User: The target is the C-terminal domain of a BetI-type transcriptional repressor from Rhodococcus hoagii: MRHYFPNSEDMLAEALSLARAQQRRRIDSMVVSATPQQHVKQLWREALPLTEESRLEAQVWLAVQVAIKTTRVAEVLDSIDAELDHLCEWTATVLAPASAPAVTGAEIRAFTDGLTMNAVLRPRTFSFDQVAILFDSYLARLQ

The starting binder is a nanobody: QVQLQESGGGLVQPGGSLRLSCAASGTISGILKMGWYRQAPGKERELVASIWFDGSATYAESVEGRFTISRDNVKNTLYLQMNSLKPEDTAMYYCRDIFGNSWGQGTQVTVSS

This is the structural model for those sequences.
Amino acid sequence: MRHYFPNSEDMLAEALSLARAQQRRRIDSMVVSATPQQHVKQLWREALPLTEESRLEAQVWLAVQVAIKTTRVAEVLDSIDAELDHLCEWTATVLAPASAPAVTGAEIRAFTDGLTMNAVLRPRTFSFDQVAILFDSYLARLQ
Amino acid sequence: QVQLQESGGGLVQPGGSLRLSCAASGTISGILKMGWYRQAPGKERELVASIWFDGSATYAESVEGRFTISRDNVKNTLYLQMNSLKPEDTAMYYCRDIFGNSWGQGTQVTVSS
Repeated sequence: MRHYFPNSEDMLAEALSLARAQQRRRIDSMVVSATPQQHVKQLWREALPLTEESRLEAQVWLAVQVAIKTTRVAEVLDSIDAELDHLCEWTATVLAPASAPAVTGAEIRAFTDGLTMNAVLRPRTFSFDQVAILFDSYLARLQ
Repeated sequence: QVQLQESGGGLVQPGGSLRLSCAASGTISGILKMGWYRQAPGKERELVASIWFDGSATYAESVEGRFTISRDNVKNTLYLQMNSLKPEDTAMYYCRDIFGNSWGQGTQVTVSS
């Protein structure tokens, strides 16, 4: 009698879910008393590849981008994308609270996705410190 | 700023049920995590349940199995279904946008025979 083993896409869906759970645990331990500007930066510090742990999480996320996606992998990724899009919209709102924002959520999403990809693929050029500097500089220029 | 308005509180007998609602409005883009808190007279406000945008929920031990948190992301509405209510559940219940650090005004739940 033959036994079936999970394929690599099932493993990717599980890995992606675990990476997300690890990130959520770090976020849940945050102190929520910060100003909105400080709070948005705290959230991005956990989402960006700024430590060995978060870079491994980003590696999993990037691997999913290039894989042929089953229904299960696509569902997990869609949920992650929805949350990232909402974080980007909130970030834009924090930068321009009263009027039309100087930057859109989509622009923030494009920048942070590119920064994450480079941090995973080119870690000697995009060290943890450089990723942090580039993000802080980006937000500062958009104010 | 997010504006939050709770409703659905009231007086109920022990063992009864209530369903709380919280409507979110105003500048509401990016509501990633919401929660229900409660405060009994003379006590500190405590977390009852929280829920992420994708529906992943966490409960205080005192309410697990009896309360259910849910959210409708299209309507930006948060719910708390409270079953098997006990006198110790009597409190003012508050809705919160956790990361935006915004609170509603509260709705009173009273469990009394």

Where does it sit?

Advisor: On a mostly helical surface that includes target R20, R24, I27, D28 and H39 and the stretch from S79 to T93. Numbering runs sequentially along each chain, without an antibody scheme. All structures and binding outcomes here are predictions, with no measured affinities behind them.

User: What do F53Q and N101M do together?

Advisor: This mutant is predicted to bind far worse than the starting parent sequence. Binder F53, in CDR2, packs against target A82, E83 and H86, while N101, in CDR3, has no stable contact. The mutant has no reliable pose, and the two changes cannot be judged separately.

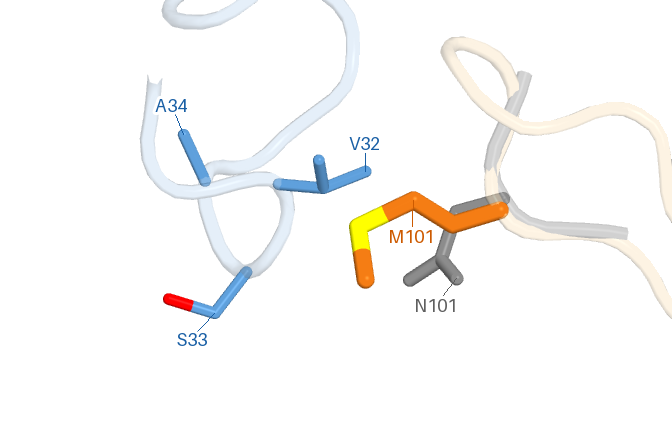
N101M near target V32, S33 and A34, overlaid on the earlier pose, with the old side chain gray, the new one orange and target residues blue. The close-ups each come from a single predicted structure, whose polar contacts are dashed; a bond that most other predictions lack is treated as absent in the text.

User: And F53N alone?

Advisor: It comes out far behind in the prediction. Again no dependable pose emerges. A small polar amide probably cannot replace the broad ring lying against the target helix.

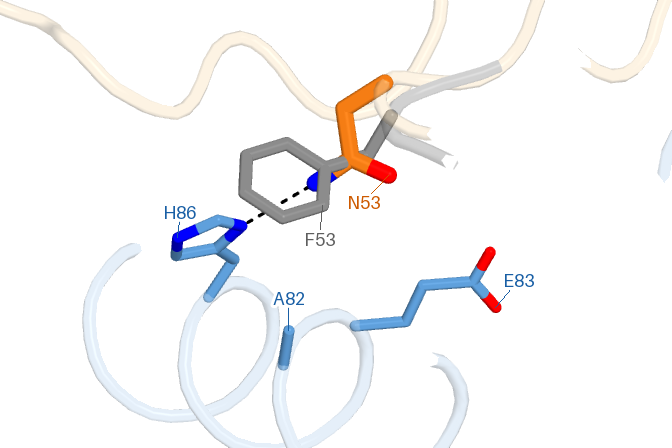
F53N with target A82, E83 and H86.

User: What about F53S?

Advisor: The predicted effect is negative. Serine hydrogen-bonds to target R20 and E83 but gives up A82 and H86, and binder L32 loses its packing on H86 and L87. The new bonds apparently do not repay that loss.

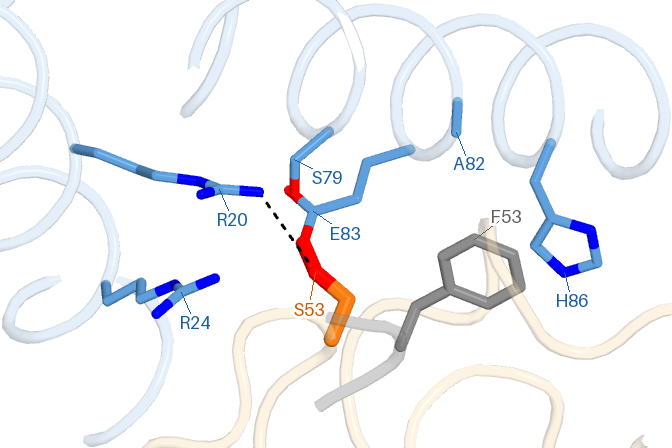
F53S with target R20, A82, E83 and H86.

User: How does I31N fare?

Advisor: It is predicted to strengthen binding. In CDR1, isoleucine has no lasting contact, whereas asparagine hydrogen-bonds to target H86, plausibly putting an idle position to use. The parent sequence now carries N31.

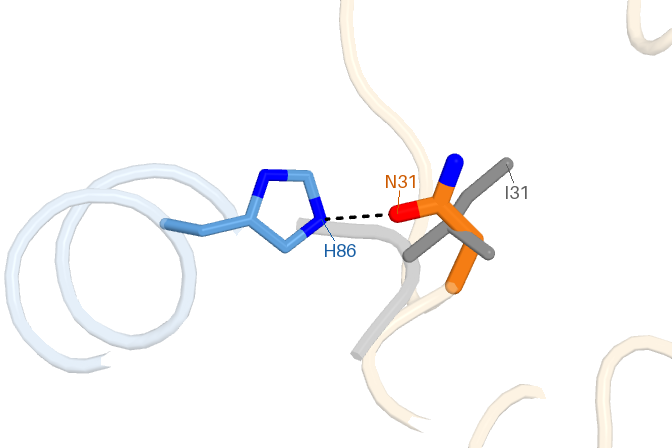
I31N with target H86.

User: And G30M beside it?

Advisor: This change is predicted to be beneficial and is kept. Glycine only grazes target H86 and W90; with methionine, the backbone hydrogen-bonds to H86. Binder I28 and N31 also gain packing on W90, and L32 on E83. Replacing flexible glycine may help settle the whole loop.

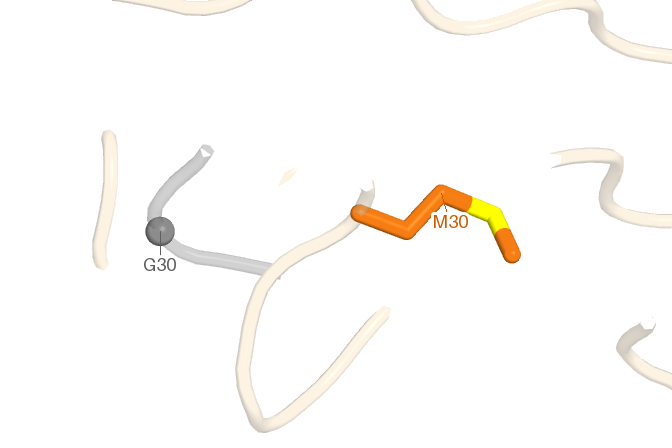
G30M, with the old binder overlaid on the new pose.

User: What does F53I do?

Advisor: It is predicted to bind worse. Isoleucine still packs on target E83 and H86 but misses A82, and binder I28 loses H86. Being hydrophobic seems insufficient here without the ring's flat shape and reach.

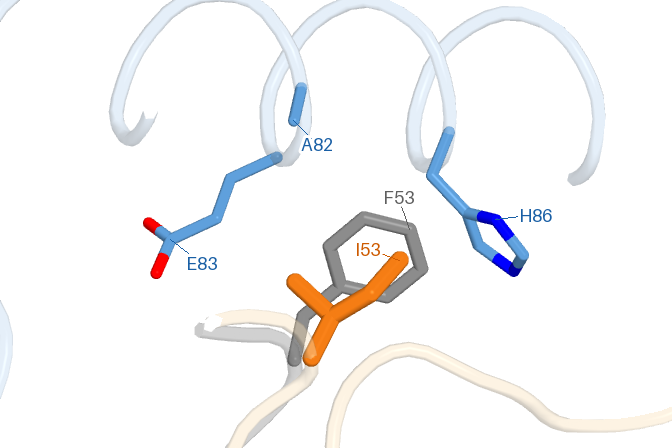
F53I with target A82, E83 and H86.

User: How about M30H with F99R?

Advisor: The predicted effect is strongly negative. Binder H30 keeps the backbone bond to target H86 and packs on W90. In CDR3, R99 retains I27 and H39 and bonds to the I27 backbone, but lacks phenylalanine's packing on L43 and W90. Binder I28 and N31 lose packing too. A charge in that hydrophobic patch could be costly, though neither change is isolated.

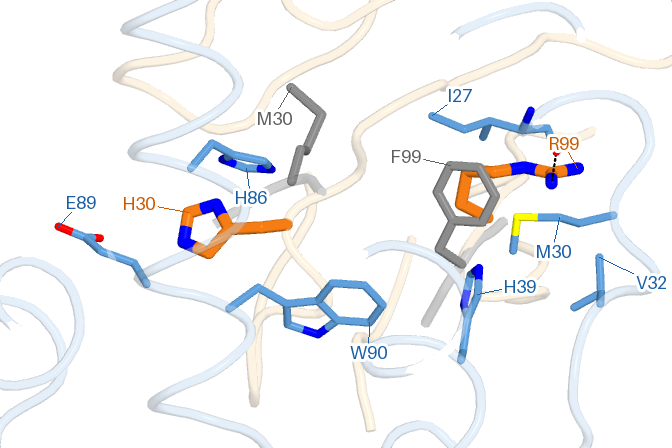
M30H and F99R with target I27, H39, H86 and W90.

User: And L32V?

Advisor: It is predicted to weaken binding greatly. Leucine in CDR1 reaches target E83, H86 and L87; valine touches only E83, and binder I28 loses H86. The shorter side chain probably leaves a gap against the helix.

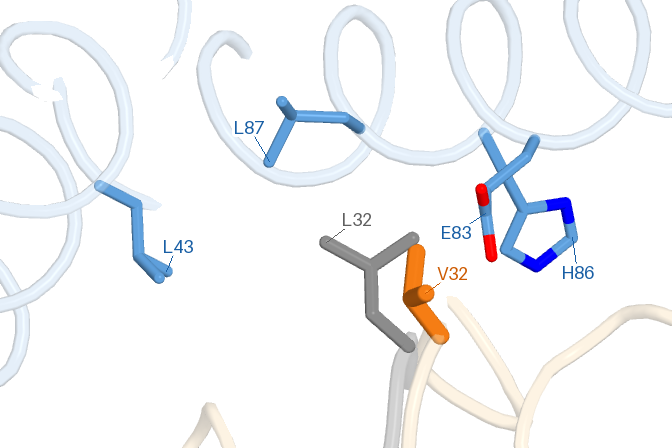
L32V with target E83, H86 and L87.

User: What happens with K33N and T58N?

Advisor: The pair comes out ahead in the prediction and joins the parent sequence. Binder position 33 trades a salt bridge with target D28 for a hydrogen bond to E83, while position 58 in CDR2, previously without a stable contact, bonds to D28. The pose shifts: framework Y37 meets target V31 and the D28 backbone, and L47 packs on D28, while binder I28 leaves H86, E89 and W90. Neither change can take sole credit.

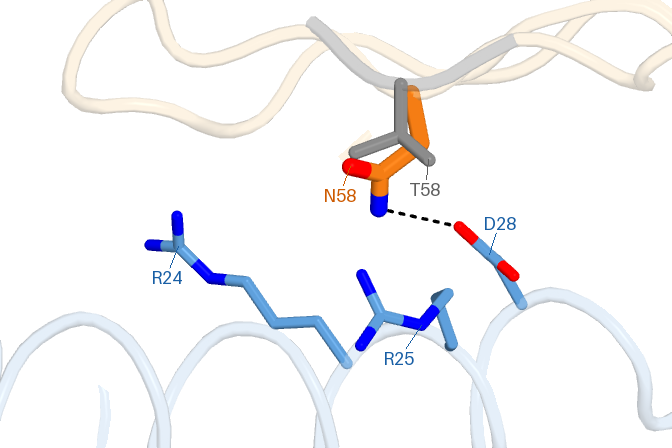
T58N with target R24, R25 and D28, the old binder overlaid on the new pose.

User: What about D54N?

Advisor: This mutant is predicted to bind better and becomes the parent sequence. Aspartate in CDR2 forms salt bridges with target R20 and R24 and a hydrogen bond to S79; asparagine bonds to E83 instead. Binder M30 gains packing on W90, the N31 backbone bonds to H86, and W52 bonds to D28. Removing a negative charge near E83 may outweigh the lost salt bridges.

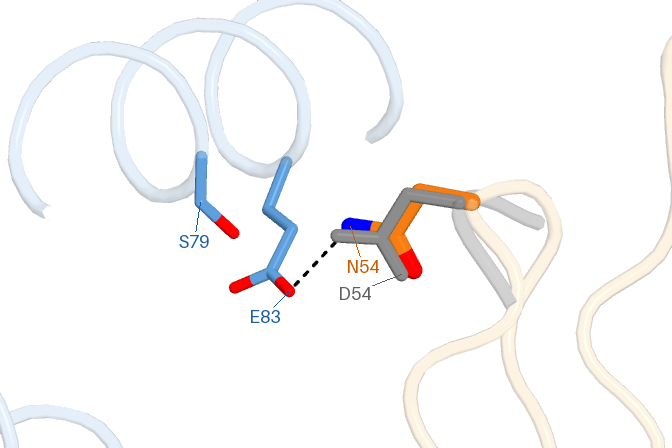
D54N with target S79 and E83, the old binder overlaid on the new pose.

User: And N58K?

Advisor: It is predicted to be strongly deleterious. N58 now only brushes target R24, R25 and D28. With lysine the pose moves, leaving it faintly touching F5 and E14, and binder M30 loses H86, E89 and W90. Repulsion from the arginines is possible, but such light contacts explain little.

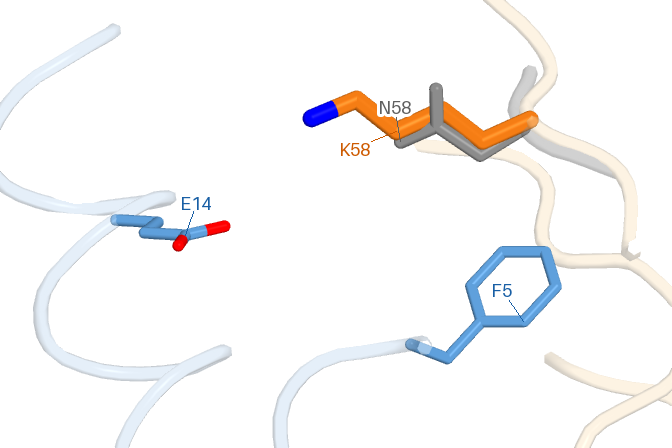
N58K with target F5 and E14, the old binder overlaid on the new pose.

User: How does N54Y do?

Advisor: Far behind the parent sequence in the prediction. Asparagine's bond to target E83 gives way to a model with no trustworthy pose. Tyrosine may be too bulky here.

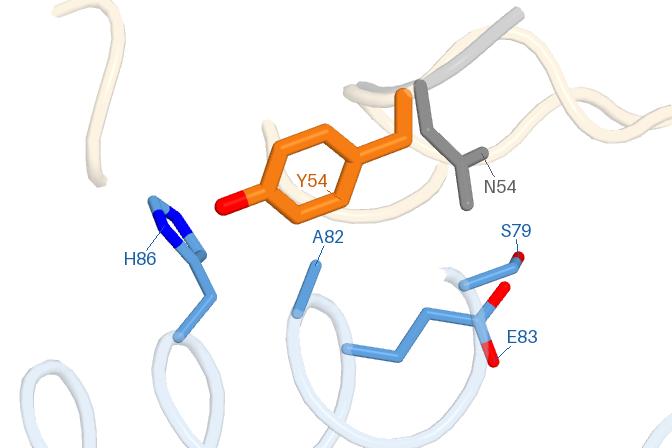
N54Y with target S79, A82, E83 and H86.

User: What about I98D?

Advisor: Predicted binding is much weaker. Binder I98, in CDR3, bonds to target H39 through its backbone, and the mutant finds no convincing pose. Aspartate has the same backbone groups, so its charge or the loss of hydrophobic bulk is the likelier cause.

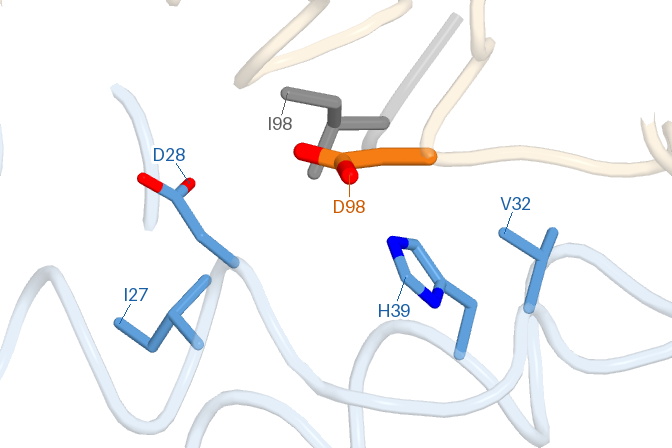
I98D with target I27, D28, V32 and H39.

User: And the reversion N31I?

Advisor: Its predicted effect is large and negative. The backbone bond to target H86 disappears. Binder L32 gains packing on H86, but F53 loses it, and S50 and W52 lose packing on D28. Asparagine may support a loop shape that serves the wider interface.

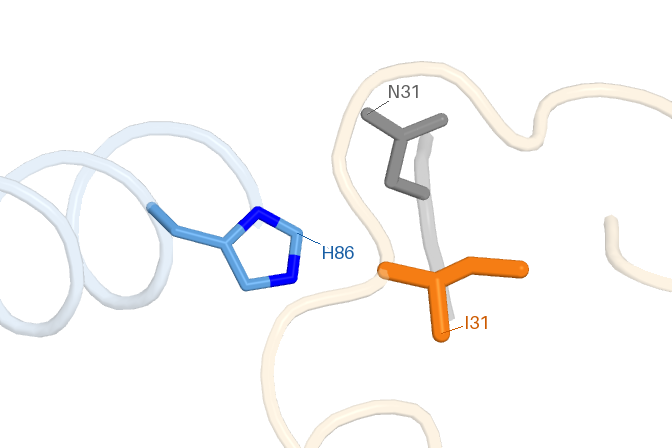
N31I with target H86.

User: What does N54S do?

Advisor: It is predicted to weaken binding. Serine bonds to target R20 as well as E83, which it also packs against, but binder N101 loses its bond to the target A34 backbone. The local contacts do not explain the decline.

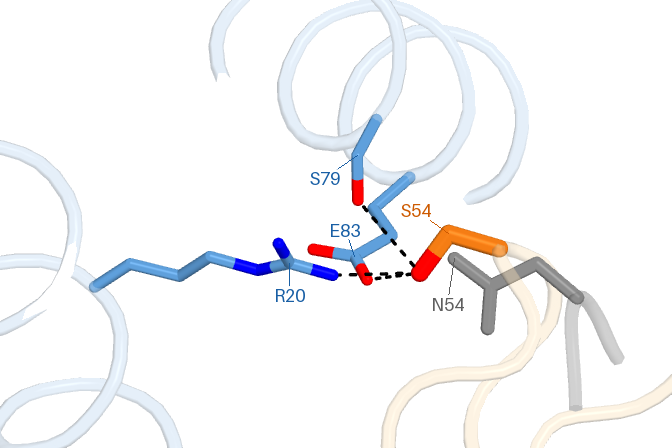
N54S with target R20, S79 and E83.

User: And N54A?

Advisor: This mutant comes out behind in the prediction. Alanine packs on target S79 and E83 and bonds to E83 through its backbone, while binder M30 loses H86, E89 and W90. Taken with serine, this suggests that asparagine's particular shape matters beyond simply bonding to E83.

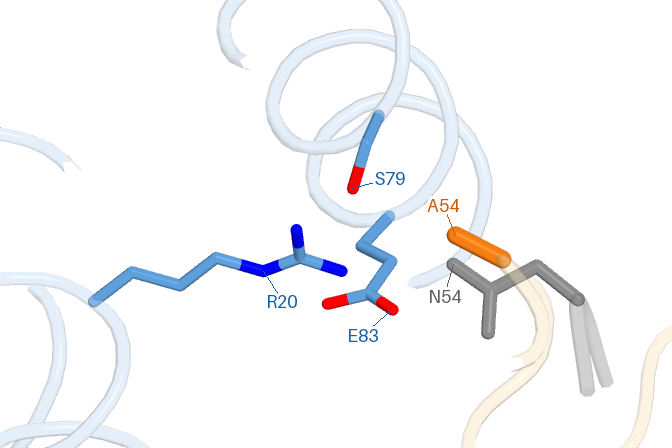
N54A with target R20, S79 and E83.

User: How about W52D?

Advisor: The change is predicted to be deleterious. Tryptophan in CDR2 spans target R24, I27, D28 and E83 and hydrogen-bonds to D28. Aspartate packs only on R24, forming a salt bridge there but sitting near the like-charged E83. Binder N33 and N54 gain bonds, yet M30 loses its packing. Broad coverage appears more valuable than the ion pair.

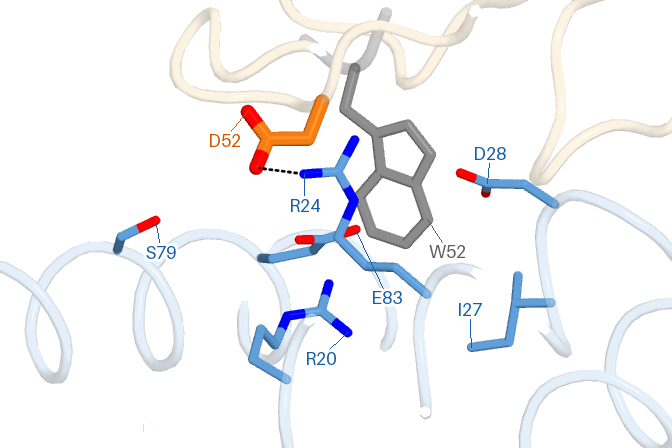
W52D with target R24, I27, D28 and E83.

User: Which design is best overall?

Advisor: The one carrying G30M, I31N, K33N, D54N and T58N, which is predicted to bind far better than the start, with a confidently modelled interface.

Its sequence is: QVQLQESGGGLVQPGGSLRLSCAASGTISMNLNMGWYRQAPGKERELVASIWFNGSANYAESVEGRFTISRDNVKNTLYLQMNSLKPEDTAMYYCRDIFGNSWGQGTQVTVSS

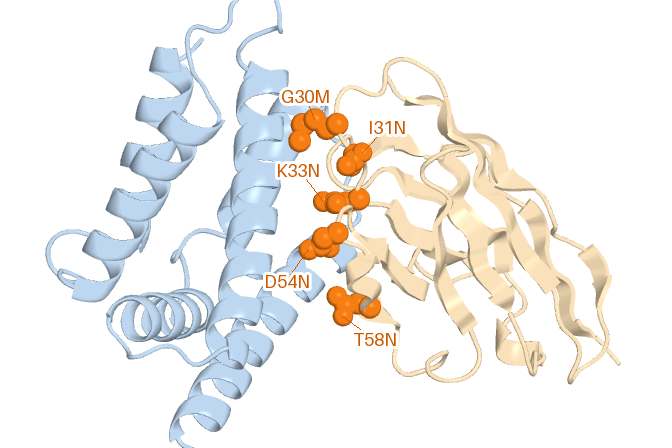
The final complex, with the target pale blue, the binder pale orange and side chains that differ from the start as orange spheres.

User: What does this target want from a binder?

Advisor: The predictions favor broad hydrophobic side chains against its helices. Binder F53 covers target A82, E83 and H86, W52 spans R24 to E83 across the site, F99 meets L43, H86, L87 and W90, and M30 lies on H86, E89 and W90. Leucine is preferred to valine at binder position 32, and isoleucine to aspartate at 98.

Around these, the predictions favor neutral amides: binder N31, whose backbone bonds to target H86, N54 facing E83, and the jointly introduced N33 and N58. The framework contributes too, with Y37, R45 and W103 on target V31 and L47 on D28.

They argue against shrinking the aromatics at 52 and 53, placing a bulky ring or a smaller residue at 54, and putting negative charge near target E83 or lysine at binder position 58. An added hydrogen bond or salt bridge is a poor trade in these models when it costs broad packing.